How does an antibody grip a surface crowded with charge? The site in question, on a bacterial DUF4188 domain-containing protein, is a helical stretch and adjoining loop rich in lysine and arginine, with aspartates and an exposed tryptophan among them. Charged side chains are comfortable in water, so a binder has to repay them for the water it displaces, through salt bridges, hydrogen bonds or close packing.

The target sequence is: MVKNICYNQNMFIHVVLFEVKPGEVAKYRKDSLMWARHTKKAGGFAAYHTMKRYGFKDQYASVYQWAKKSDHDRFMRKYHDWLVAKSKAKVKVLGYYNLKAIDGLENNC

The starting binder is an antibody Fv: VH: QVQLVQSGAEVKKPGASVKVSCKAFGYIYKFSNVHWVRQAPGQGLEWVGWIASDGPETNYAQKFQGRVTMTRDTSISTAYMELSRLRSDDTAVYYCARLIRTMTLSEIWGQGTMVTVSS VL: DIQMTQSPSSVSASVGDRVTIACRASESIDDDLNWYQQRPGKAPQLLIYAADTLASGVPSRFSGSGSGTDFTLTINSLQPEDFATYYCQQYETYPWTFGGGTKLEIK

The predicted pose of the binder on its target:
């Protein structure tokens, strides 16, 4: 039985993919939650998850969900440098993925 | 590798304006803002403010509010700081700087632009 | 504005010495503190951020410690290239403010 999902047609997902060595994982998770706490206060924030990438050693994703892309961009212009300076983990950015929903599977909510 | 190159030294009279440029070479993350810091001869460092790399946002130290204007031209990867109503105590080296994070945080600074204000 | 007070204003030391530089904030800044090195005629270079984290390419003889209002920079086994001026800087709130500097001179 397929569940329908309620979704925002302007939904924007920002993903940062990282390589994080085992000794840095605790710091990376702490940094990620610090970032998430600040994004939670911003207009248009919907969700945040720290995710481990299947099939790849030492790879993690920080996944942010926003009501729309402009909410994310406004937050980043204002807070990016400040939060980067507060971050302690030694990480390597493998990529940025900026995604807008174009279809959804609806479920009775 | 990122490098910041600033415009050359300037000599100005009191009451004039000066516009310093900061051109970036290499990769620039669009949310890495341009900070401006100045240093009077023989003195310490003073933060002037920042401008967003790809949007209208600025943040100026209150001391400079009303006299400083930061702008950019993204087509040539160049940021500008203009300081008006100059006075002798604005004599300083003006630096631009950007934060870069690949593994650990680093900062890239321009070489500095000497601005001399004298009658 | 948050005032940053450095001490001492200058230090005379020899190659191989250990040097400690102090920085005090006028109110708590948690660990939102940078240390910079500036050689004569050059732009400042970031040494330490978040009070204790070495920036990219910085030798391990540099270390930072502290939180709240009291911070230290320690340089172990001084090298000839370490004779410079050192600044602390807070980034807890705008405006970002710097300490007055500590000039480290060869003895």
């Amino acid at each position: 039985m397929v569940k329908n999902i309620c979704y925002n047609q302007n939904m924007f997902i920002h993903v940062v993919l990282f390589e994080v060595k085992p000794g840095e994982v605790a710091k990376y998770r702490k940094d990620s939650l610090m970032w998430a706490r600040h994004t939670k206060k911003a207009g248009g924030f919907a969700a945040y998850h720290t995710m481990k990438r299947y099939g790849f050693k030492d790879q993690y994703a920080s996944v942010y969900q926003w009501a729309k892309k402009s909410d994310h961009d406004r937050f980043m212009r204002k807070y990016h440098d400040w939060l980067v300076a507060k971050s302690k983990a030694k990480v390597k950015v493998l990529g940025y993925y900026n995604l807008k929903a174009i279809d959804g599977l609806e479920n009775n909510c | 590798q990122v490098q910041l190159v600033q415009s050359g030294a300037e000599v100005k009279k009191p009451g004039a304006s000066v516009k310093v440029s900061c051109k970036a070479f290499g990769y620039i993350y669009k949310f890495s803002n341009v900070h401006w810091v100045r240093q009077a001869p023989g003195q310490g460092l003073e933060w002037v403010g920042w401008i967003a790399s790809d949007g209208p946002e600025t943040n100026y130290a209150q001391k400079f509010q009303g006299r400083v204007t930061m702008t950019r031209d993204t087509s040539i990867s160049t940021a500008y700081m203009e300081l008006s109503r100059l006075r002798s105590d604005d004599t300083a080296v003006y630096y631009c700087a950007r934060l870069i994070r690949t593994m650990t945080l680093s900062e890239i600074w321009g070489q500095g632009t000497m601005v001399t204000v004298s009658s | 504005d948050i005032q940053m007070t450095q001490s001492p204003s200058s230090v005379s030391a020899s190659v191989g010495d250990r040097v400690t530089i102090a920085c005090r904030a006028s109110e708590s800044i948690d660990d939102d503190l940078n240390w910079y090195q500036q050689r004569p005629g050059k732009a400042p270079q970031l040494l330490i951020y978040a009070a204790d984290t070495l920036a990219s390419g910085v030798p391990s003889r540099f270390s930072g410690s502290g939180s709240g209002t009291d911070f230290t920079l320690t340089i172990n086994s001084l090298q000839p290239e370490d004779f410079a001026t050192y600044y602390c800087q807070q980034y807890e709130t705008y405006p970002w403010t710097f300490g007055g500097g500590t000039k480290l001179e060869i003895k």

Everything said here about structures and binding comes from computational prediction, not from measurement. Binder residues are marked HC for the heavy chain or LC for the light chain, and unmarked residues belong to the target. Numbering runs sequentially along each chain and follows no antibody scheme.

In the starting model, the first two heavy-chain loops meet the helical region around Arg77, His80 and Asp81, while the third reaches from Asp81 to Lys92. Light-chain aspartates pair with Lys86 and Lys88. Each mutant is made from the running best and compared with it, beginning with this design.

The first mutant, HC Leu99Thr/LC Ala50Glu, is predicted to bind far worse than the start. HC Leu99 normally rests against Asp81, and LC Ala50 against Lys88. With both made polar, the binder has no reliable placement on the target. A glutamate near a lysine sounds attractive, but its extra bulk, or the loss of leucine packing, may outweigh any attraction.

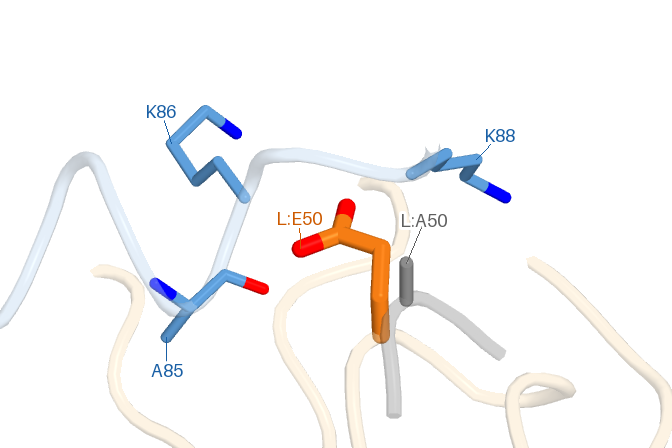
LC Ala50Glu beside Ala85, Lys86 and Lys88, with the old side chain in gray, the new one in orange and target residues in blue. In every panel, a dashed line is a polar contact in that particular model; the text counts only contacts that most of the models share.

With HC Asn33Asp/HC Asp54Glu/LC Asp31Ala, predicted association deteriorates sharply, and the binding geometry becomes uncertain. Before the change, HC Asn33 hydrogen-bonds to the Arg77 backbone, HC Asp54 grazes Arg77, and LC Asp31 forms a salt bridge with Lys88. Alanine cannot keep that bridge, and aspartate at HC 33 would put a negative charge near Asp81. Either could contribute to the loss.

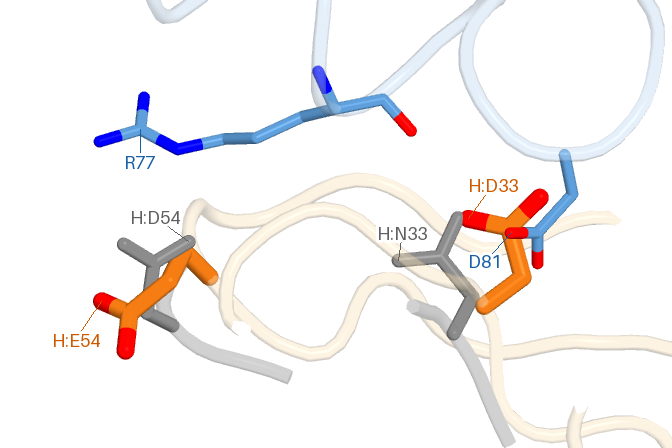
HC Asn33Asp/HC Asp54Glu laid onto the earlier design's pose, with Arg77 and Asp81.

LC Tyr91Leu leaves predicted affinity about where it was. Leucine keeps the main-chain hydrogen bond to Trp82 but gives up the tyrosine's packing against Ala85 and Lys86 and its bond to the Ala85 backbone. Meanwhile, HC Arg101 gains a bond to the Val84 backbone, which may compensate. A tie does not replace the running best, so tyrosine stays.

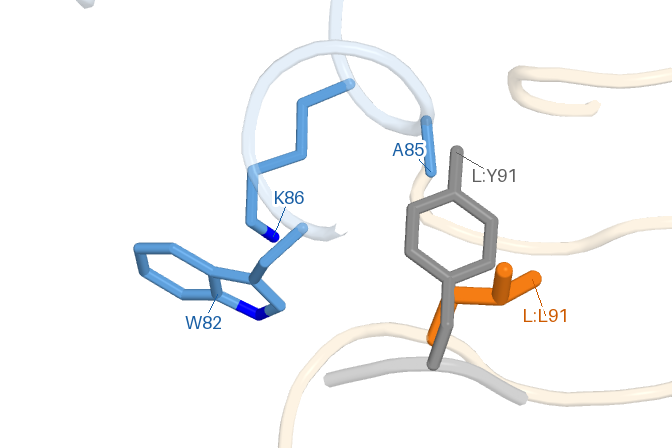
LC Tyr91Leu with Trp82, Ala85 and Lys86.

Checked in silico, HC Met103Glu looks like a wash. The methionine's contact with Lys92 disappears, but the hydrogen bond between this position's backbone and that of Val91 survives. Such a bond needs no particular side chain, which may explain why so different a residue is tolerated.

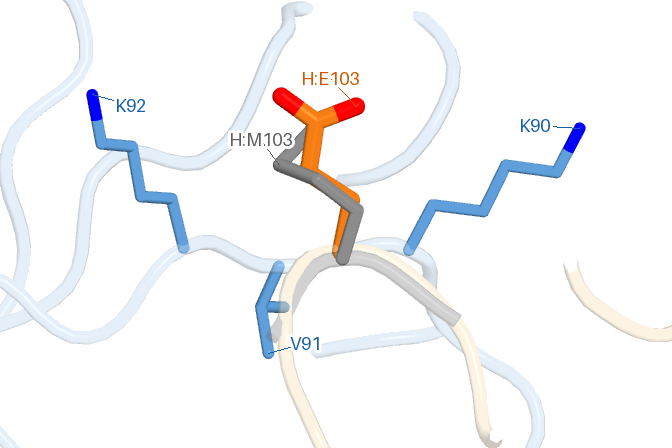
HC Met103Glu alongside Lys90, Val91 and Lys92.

Against the running best, HC Trp50Gly is predicted to be worse. The tryptophan only brushes Arg77 and Lys78, yet without it the model cannot place the binder with confidence. Those light contacts hardly explain the result. The large ring may support the surrounding loops, something glycine cannot do.

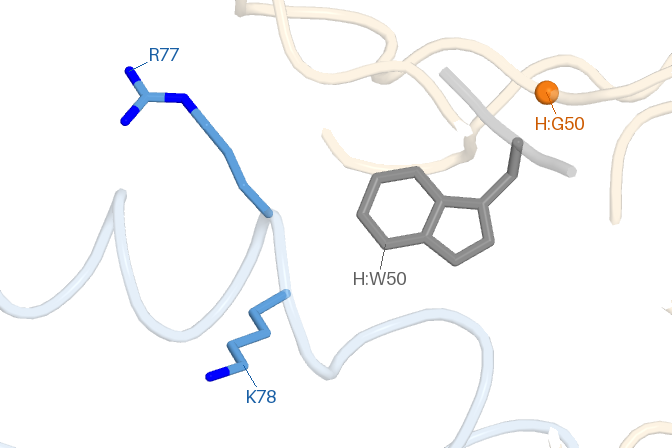
HC Trp50Gly near Arg77 and Lys78.

With HC Tyr29Phe/HC Phe31Tyr/HC Met103Glu, modelled binding weakens and no dependable complex emerges. HC Tyr29 ordinarily lies against His80 and Tyr96, while HC Phe31 nestles among His72, Asp73, Met76, Arg77 and His80. Since HC Met103Glu is neutral alone, suspicion falls on the two rings, one losing a hydroxyl and the other gaining one.

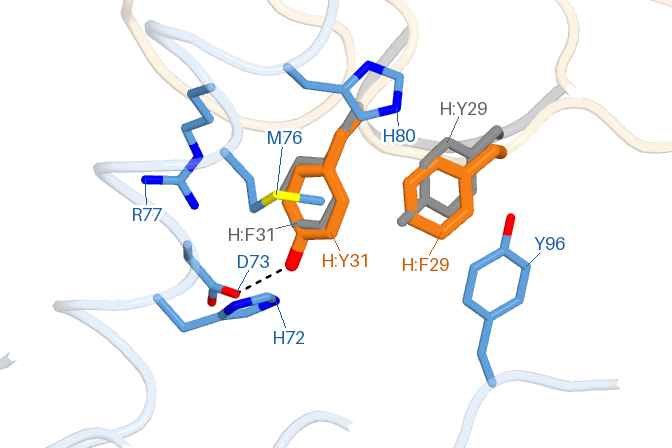
HC Tyr29Phe/HC Phe31Tyr among His72, Asp73, Met76, Arg77, His80 and Tyr96.

HC Asp54Trp lowers predicted affinity. The aspartate sits in the second heavy-chain loop, just within reach of Arg77, and the mutant's pose is too uncertain to assign new contacts. Tryptophan removes a charge but adds a great deal of bulk, which this edge of the interface may not accommodate.

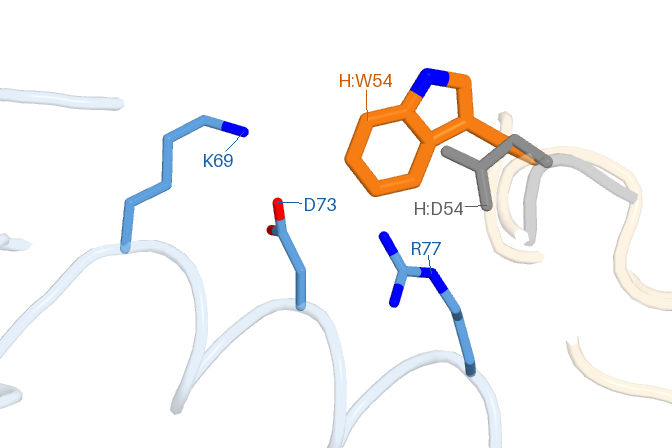
HC Asp54Trp with Lys69, Asp73 and Arg77.

In silico, HC Tyr29Met/HC Ser32Tyr looks like a major downgrade, with no convincing docked arrangement. Methionine replaces the flat ring that meets His80 and Tyr96 with a flexible chain. Tyrosine, in turn, puts a large ring where a small serine skims His80 and Asp81. Lost packing and new crowding are both plausible causes.

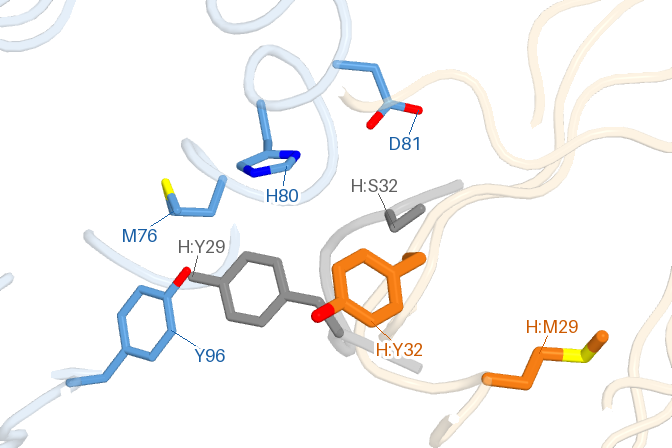
HC Tyr29Met/HC Ser32Tyr overlaid on the earlier design's pose, with Met76, His80, Asp81 and Tyr96.

HC Ala52Asp/HC Arg101Gln/LC Thr53Asp is computed to be far worse than the running best, and its placement is unresolved. In the starting design, HC Ala52 sits against Arg77 and LC Thr53 lightly touches Lys88. HC Arg101 lies along Val84 and hydrogen-bonds to Ser87 and the Ala89 backbone. Glutamine may be too short to do the same, and adding acids near basic target residues does not rescue the combination.

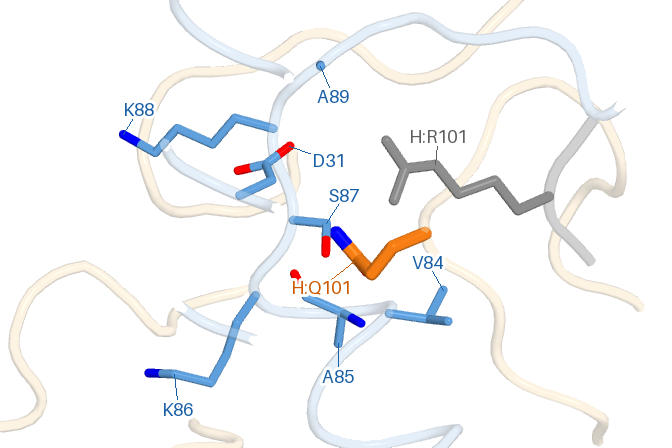
HC Arg101Gln laid onto the earlier design's pose, with the target's Asp31 and Val84 through Ala89.

With HC Ser32Tyr/HC Trp50Gln, predicted association falls steeply and the model settles on no clear pose. Both original residues make only glancing contacts, HC Ser32 with His80 and Asp81, and HC Trp50 with Arg77 and Lys78. Both mutants carrying HC Ser32Tyr fare very badly, suggesting limited room there, although neither isolates it.

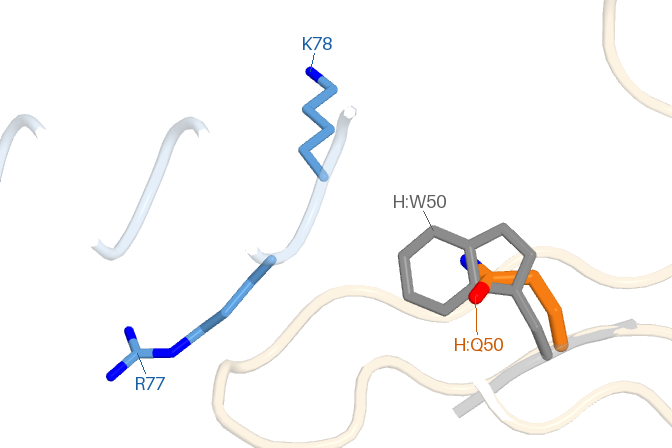
HC Trp50Gln superimposed on the earlier design's pose, beside Arg77 and Lys78.

HC Phe31Tyr/HC Gly55Asp reduces computed affinity and leaves the complex poorly defined. Once again, a hydroxyl is added to the ring that fits between His72 and His80, where it may lack space or a bonding partner. But HC Gly55, at the fringe of Arg77, may also give its loop a flexibility that aspartate lacks, so the cause remains open.

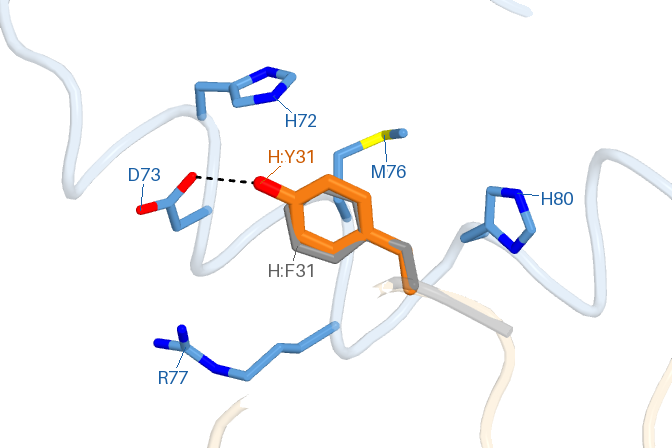
HC Phe31Tyr surrounded by His72, Asp73, Met76, Arg77 and His80.

Tested computationally, HC Arg101Lys/LC Glu92Lys looks like an upgrade and becomes the running best. The contacts do not readily explain why. HC Lys101 loses the arginine's hold on Val84, Ser87 and Ala89 and finds no stable partner. LC Lys92 still brushes Trp82 but no longer Lys86, while neighboring LC Tyr91 gains packing against Trp82. That packing may help, but neither substitution can be credited alone.

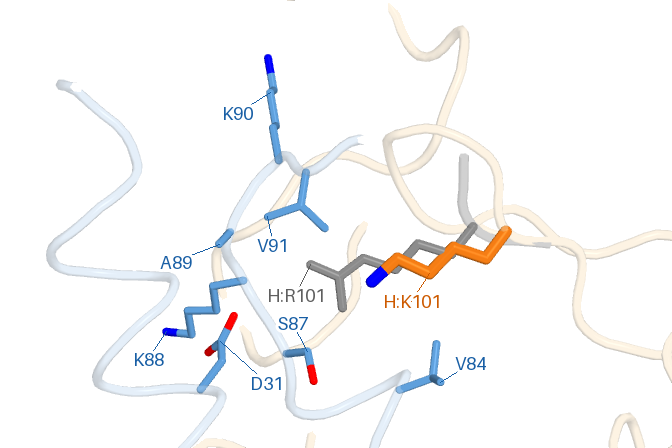
HC Arg101Lys with the target's Asp31, Val84 and Ser87 through Val91.

Compared with this new running best, HC Asp54Ser is predicted to be far better, and it is carried forward. Serine grazes Arg77 just as aspartate does, so no new contact accounts for the gain. Given the poor result with tryptophan, a reasonable inference is that this position prefers something both small and uncharged, perhaps because partly burying an acid costs more than it returns.

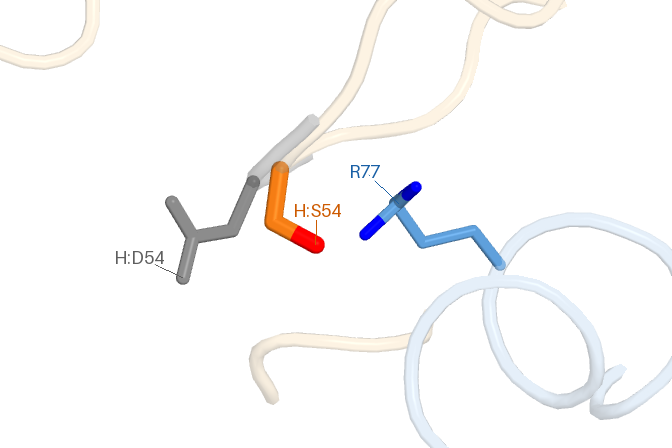
HC Asp54Ser next to Arg77.

With HC Lys101Arg, modelled association deteriorates, so lysine stays in the running best. The restored arginine only skims Val84, Ser87, Ala89 and Val91, without the hydrogen bonds it makes in the starting design. HC Tyr29 regains contact with Tyr96, but that is not enough. An arginine brought near the surface without good partners may be a liability.

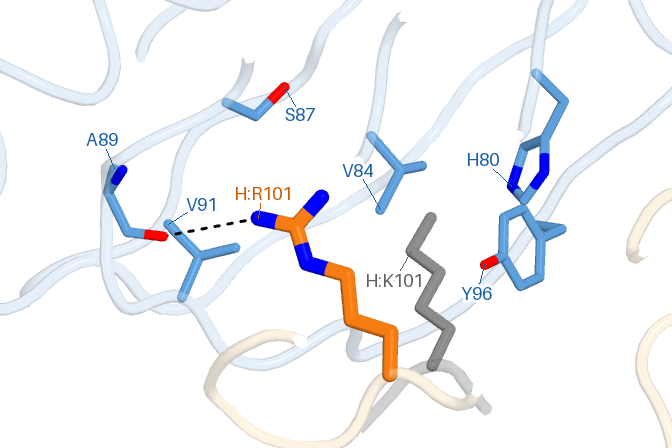
HC Lys101Arg with His80, Val84, Ser87, Ala89, Val91 and Tyr96.

HC Ile28Phe/HC Asn33Gln greatly lowers predicted affinity, leaving no trustworthy pose. In the running best, HC Ile28 has no persistent target contact, and HC Asn33 bonds to Asp81 through its own backbone. These contacts say little about the loss. Both replacements are larger and might together distort the first heavy-chain loop.

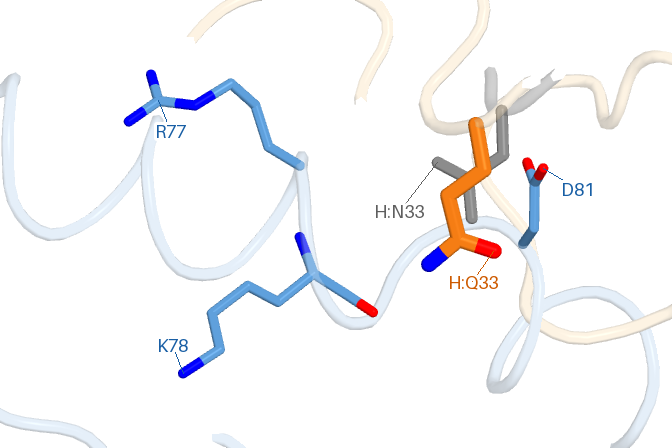
HC Asn33Gln laid onto the earlier design's pose, with Arg77, Lys78 and Asp81.

In silico, HC Asn33Gln/HC Lys101Arg/HC Glu107Ile comes out as an upgrade, and all three substitutions enter the running best. HC Gln33 keeps the main-chain bond to Asp81 and adds hydrogen bonds to the backbones of Arg77 and Lys78. HC Arg101 now lies against Val84 and bonds to the backbones of Val84, Ser87 and Ala89. Neither residue at HC 107 holds a target contact. Elsewhere, HC Met103 loses its backbone bond to Val91, and HC Leu105 its packing against Val84.

Two of these substitutions also appear in losing mutants, so context matters. Isoleucine might help position the third heavy-chain loop, but its effect is not isolated.

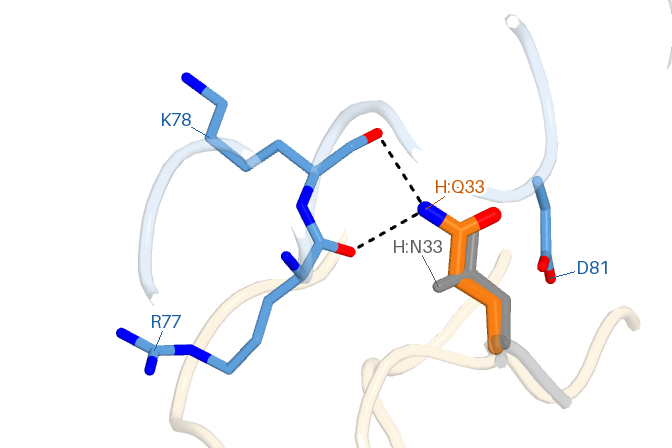
HC Asn33Gln facing Arg77, Lys78 and Asp81.

LC Trp96Tyr is predicted to be roughly equivalent to the running best and is not kept. The tryptophan packs against the target's Trp82, whereas the smaller tyrosine just reaches it. Close contact between these rings therefore seems dispensable, at least while an aromatic residue fills the position.

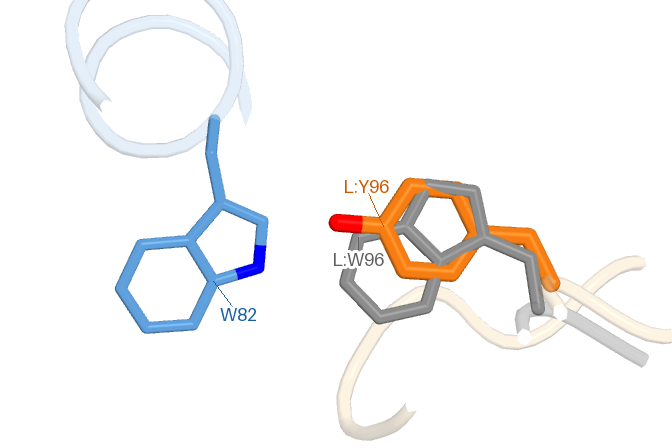
LC Trp96Tyr beside Trp82.

With HC Gln33Ala, predicted association holds, and the running best keeps its glutamine. Alanine loses the bonds to Arg77 and Lys78 but retains the main-chain bond to Asp81. Hydrogen bonds also appear between the HC Phe31 backbone and His80, between HC His35 and Asp81, and between the backbones of HC Met103 and Val91. The interface seems able to trade one set of polar contacts for another.

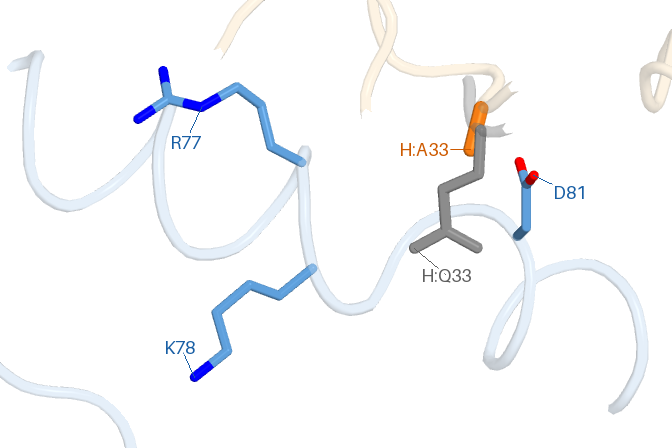
HC Gln33Ala with Arg77, Lys78 and Asp81.

The best design overall is thus the starting antibody with HC Asn33Gln/HC Asp54Ser/HC Glu107Ile/LC Glu92Lys, HC 101 having returned to arginine. It has a confidently modelled interface and is predicted to bind far better than the start.

Its sequence is: VH: QVQLVQSGAEVKKPGASVKVSCKAFGYIYKFSQVHWVRQAPGQGLEWVGWIASSGPETNYAQKFQGRVTMTRDTSISTAYMELSRLRSDDTAVYYCARLIRTMTLSIIWGQGTMVTVSS VL: DIQMTQSPSSVSASVGDRVTIACRASESIDDDLNWYQQRPGKAPQLLIYAADTLASGVPSRFSGSGSGTDFTLTINSLQPEDFATYYCQQYKTYPWTFGGGTKLEIK

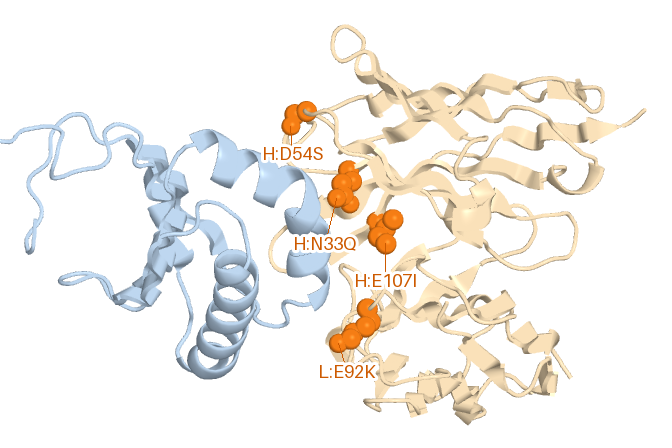
The whole final complex, with the target in pale blue, the binder in pale orange and side chains that differ from the start as orange spheres.

So what does this target want? Along the helical region, the predictions favor aromatic and nonpolar packing: HC Phe31 in the patch from His72 to His80, HC Tyr29 against His80, HC Trp50 against Lys78, and HC Leu99 against Asp81. The best design places its acids where they form definite salt bridges, with HC Glu57 meeting Arg77, LC Asp32 meeting Lys86, and LC Asp31 and LC Asp52 meeting Lys88. At HC 54, a small, neutral serine gives the clearest gain from any single substitution.

Arginine at HC 101 appears useful when it can bond to the target backbone from Val84 to Ala89, and HC Ile107 and LC Lys92 are supported only as parts of combinations. There is more freedom at HC 33, HC 103 and LC 91, where the tolerated replacements preserve a main-chain hydrogen bond, and LC 96 accepts tyrosine as well as tryptophan.

The predictions argue against stripping the ring from HC 50 or adding bulk at HC 54. Less directly, they disfavor tyrosine at HC 31 or HC 32. They also give no support to scattering extra acids across the binder simply because the site is basic: charge seems to pay only where the geometry gives it a partner.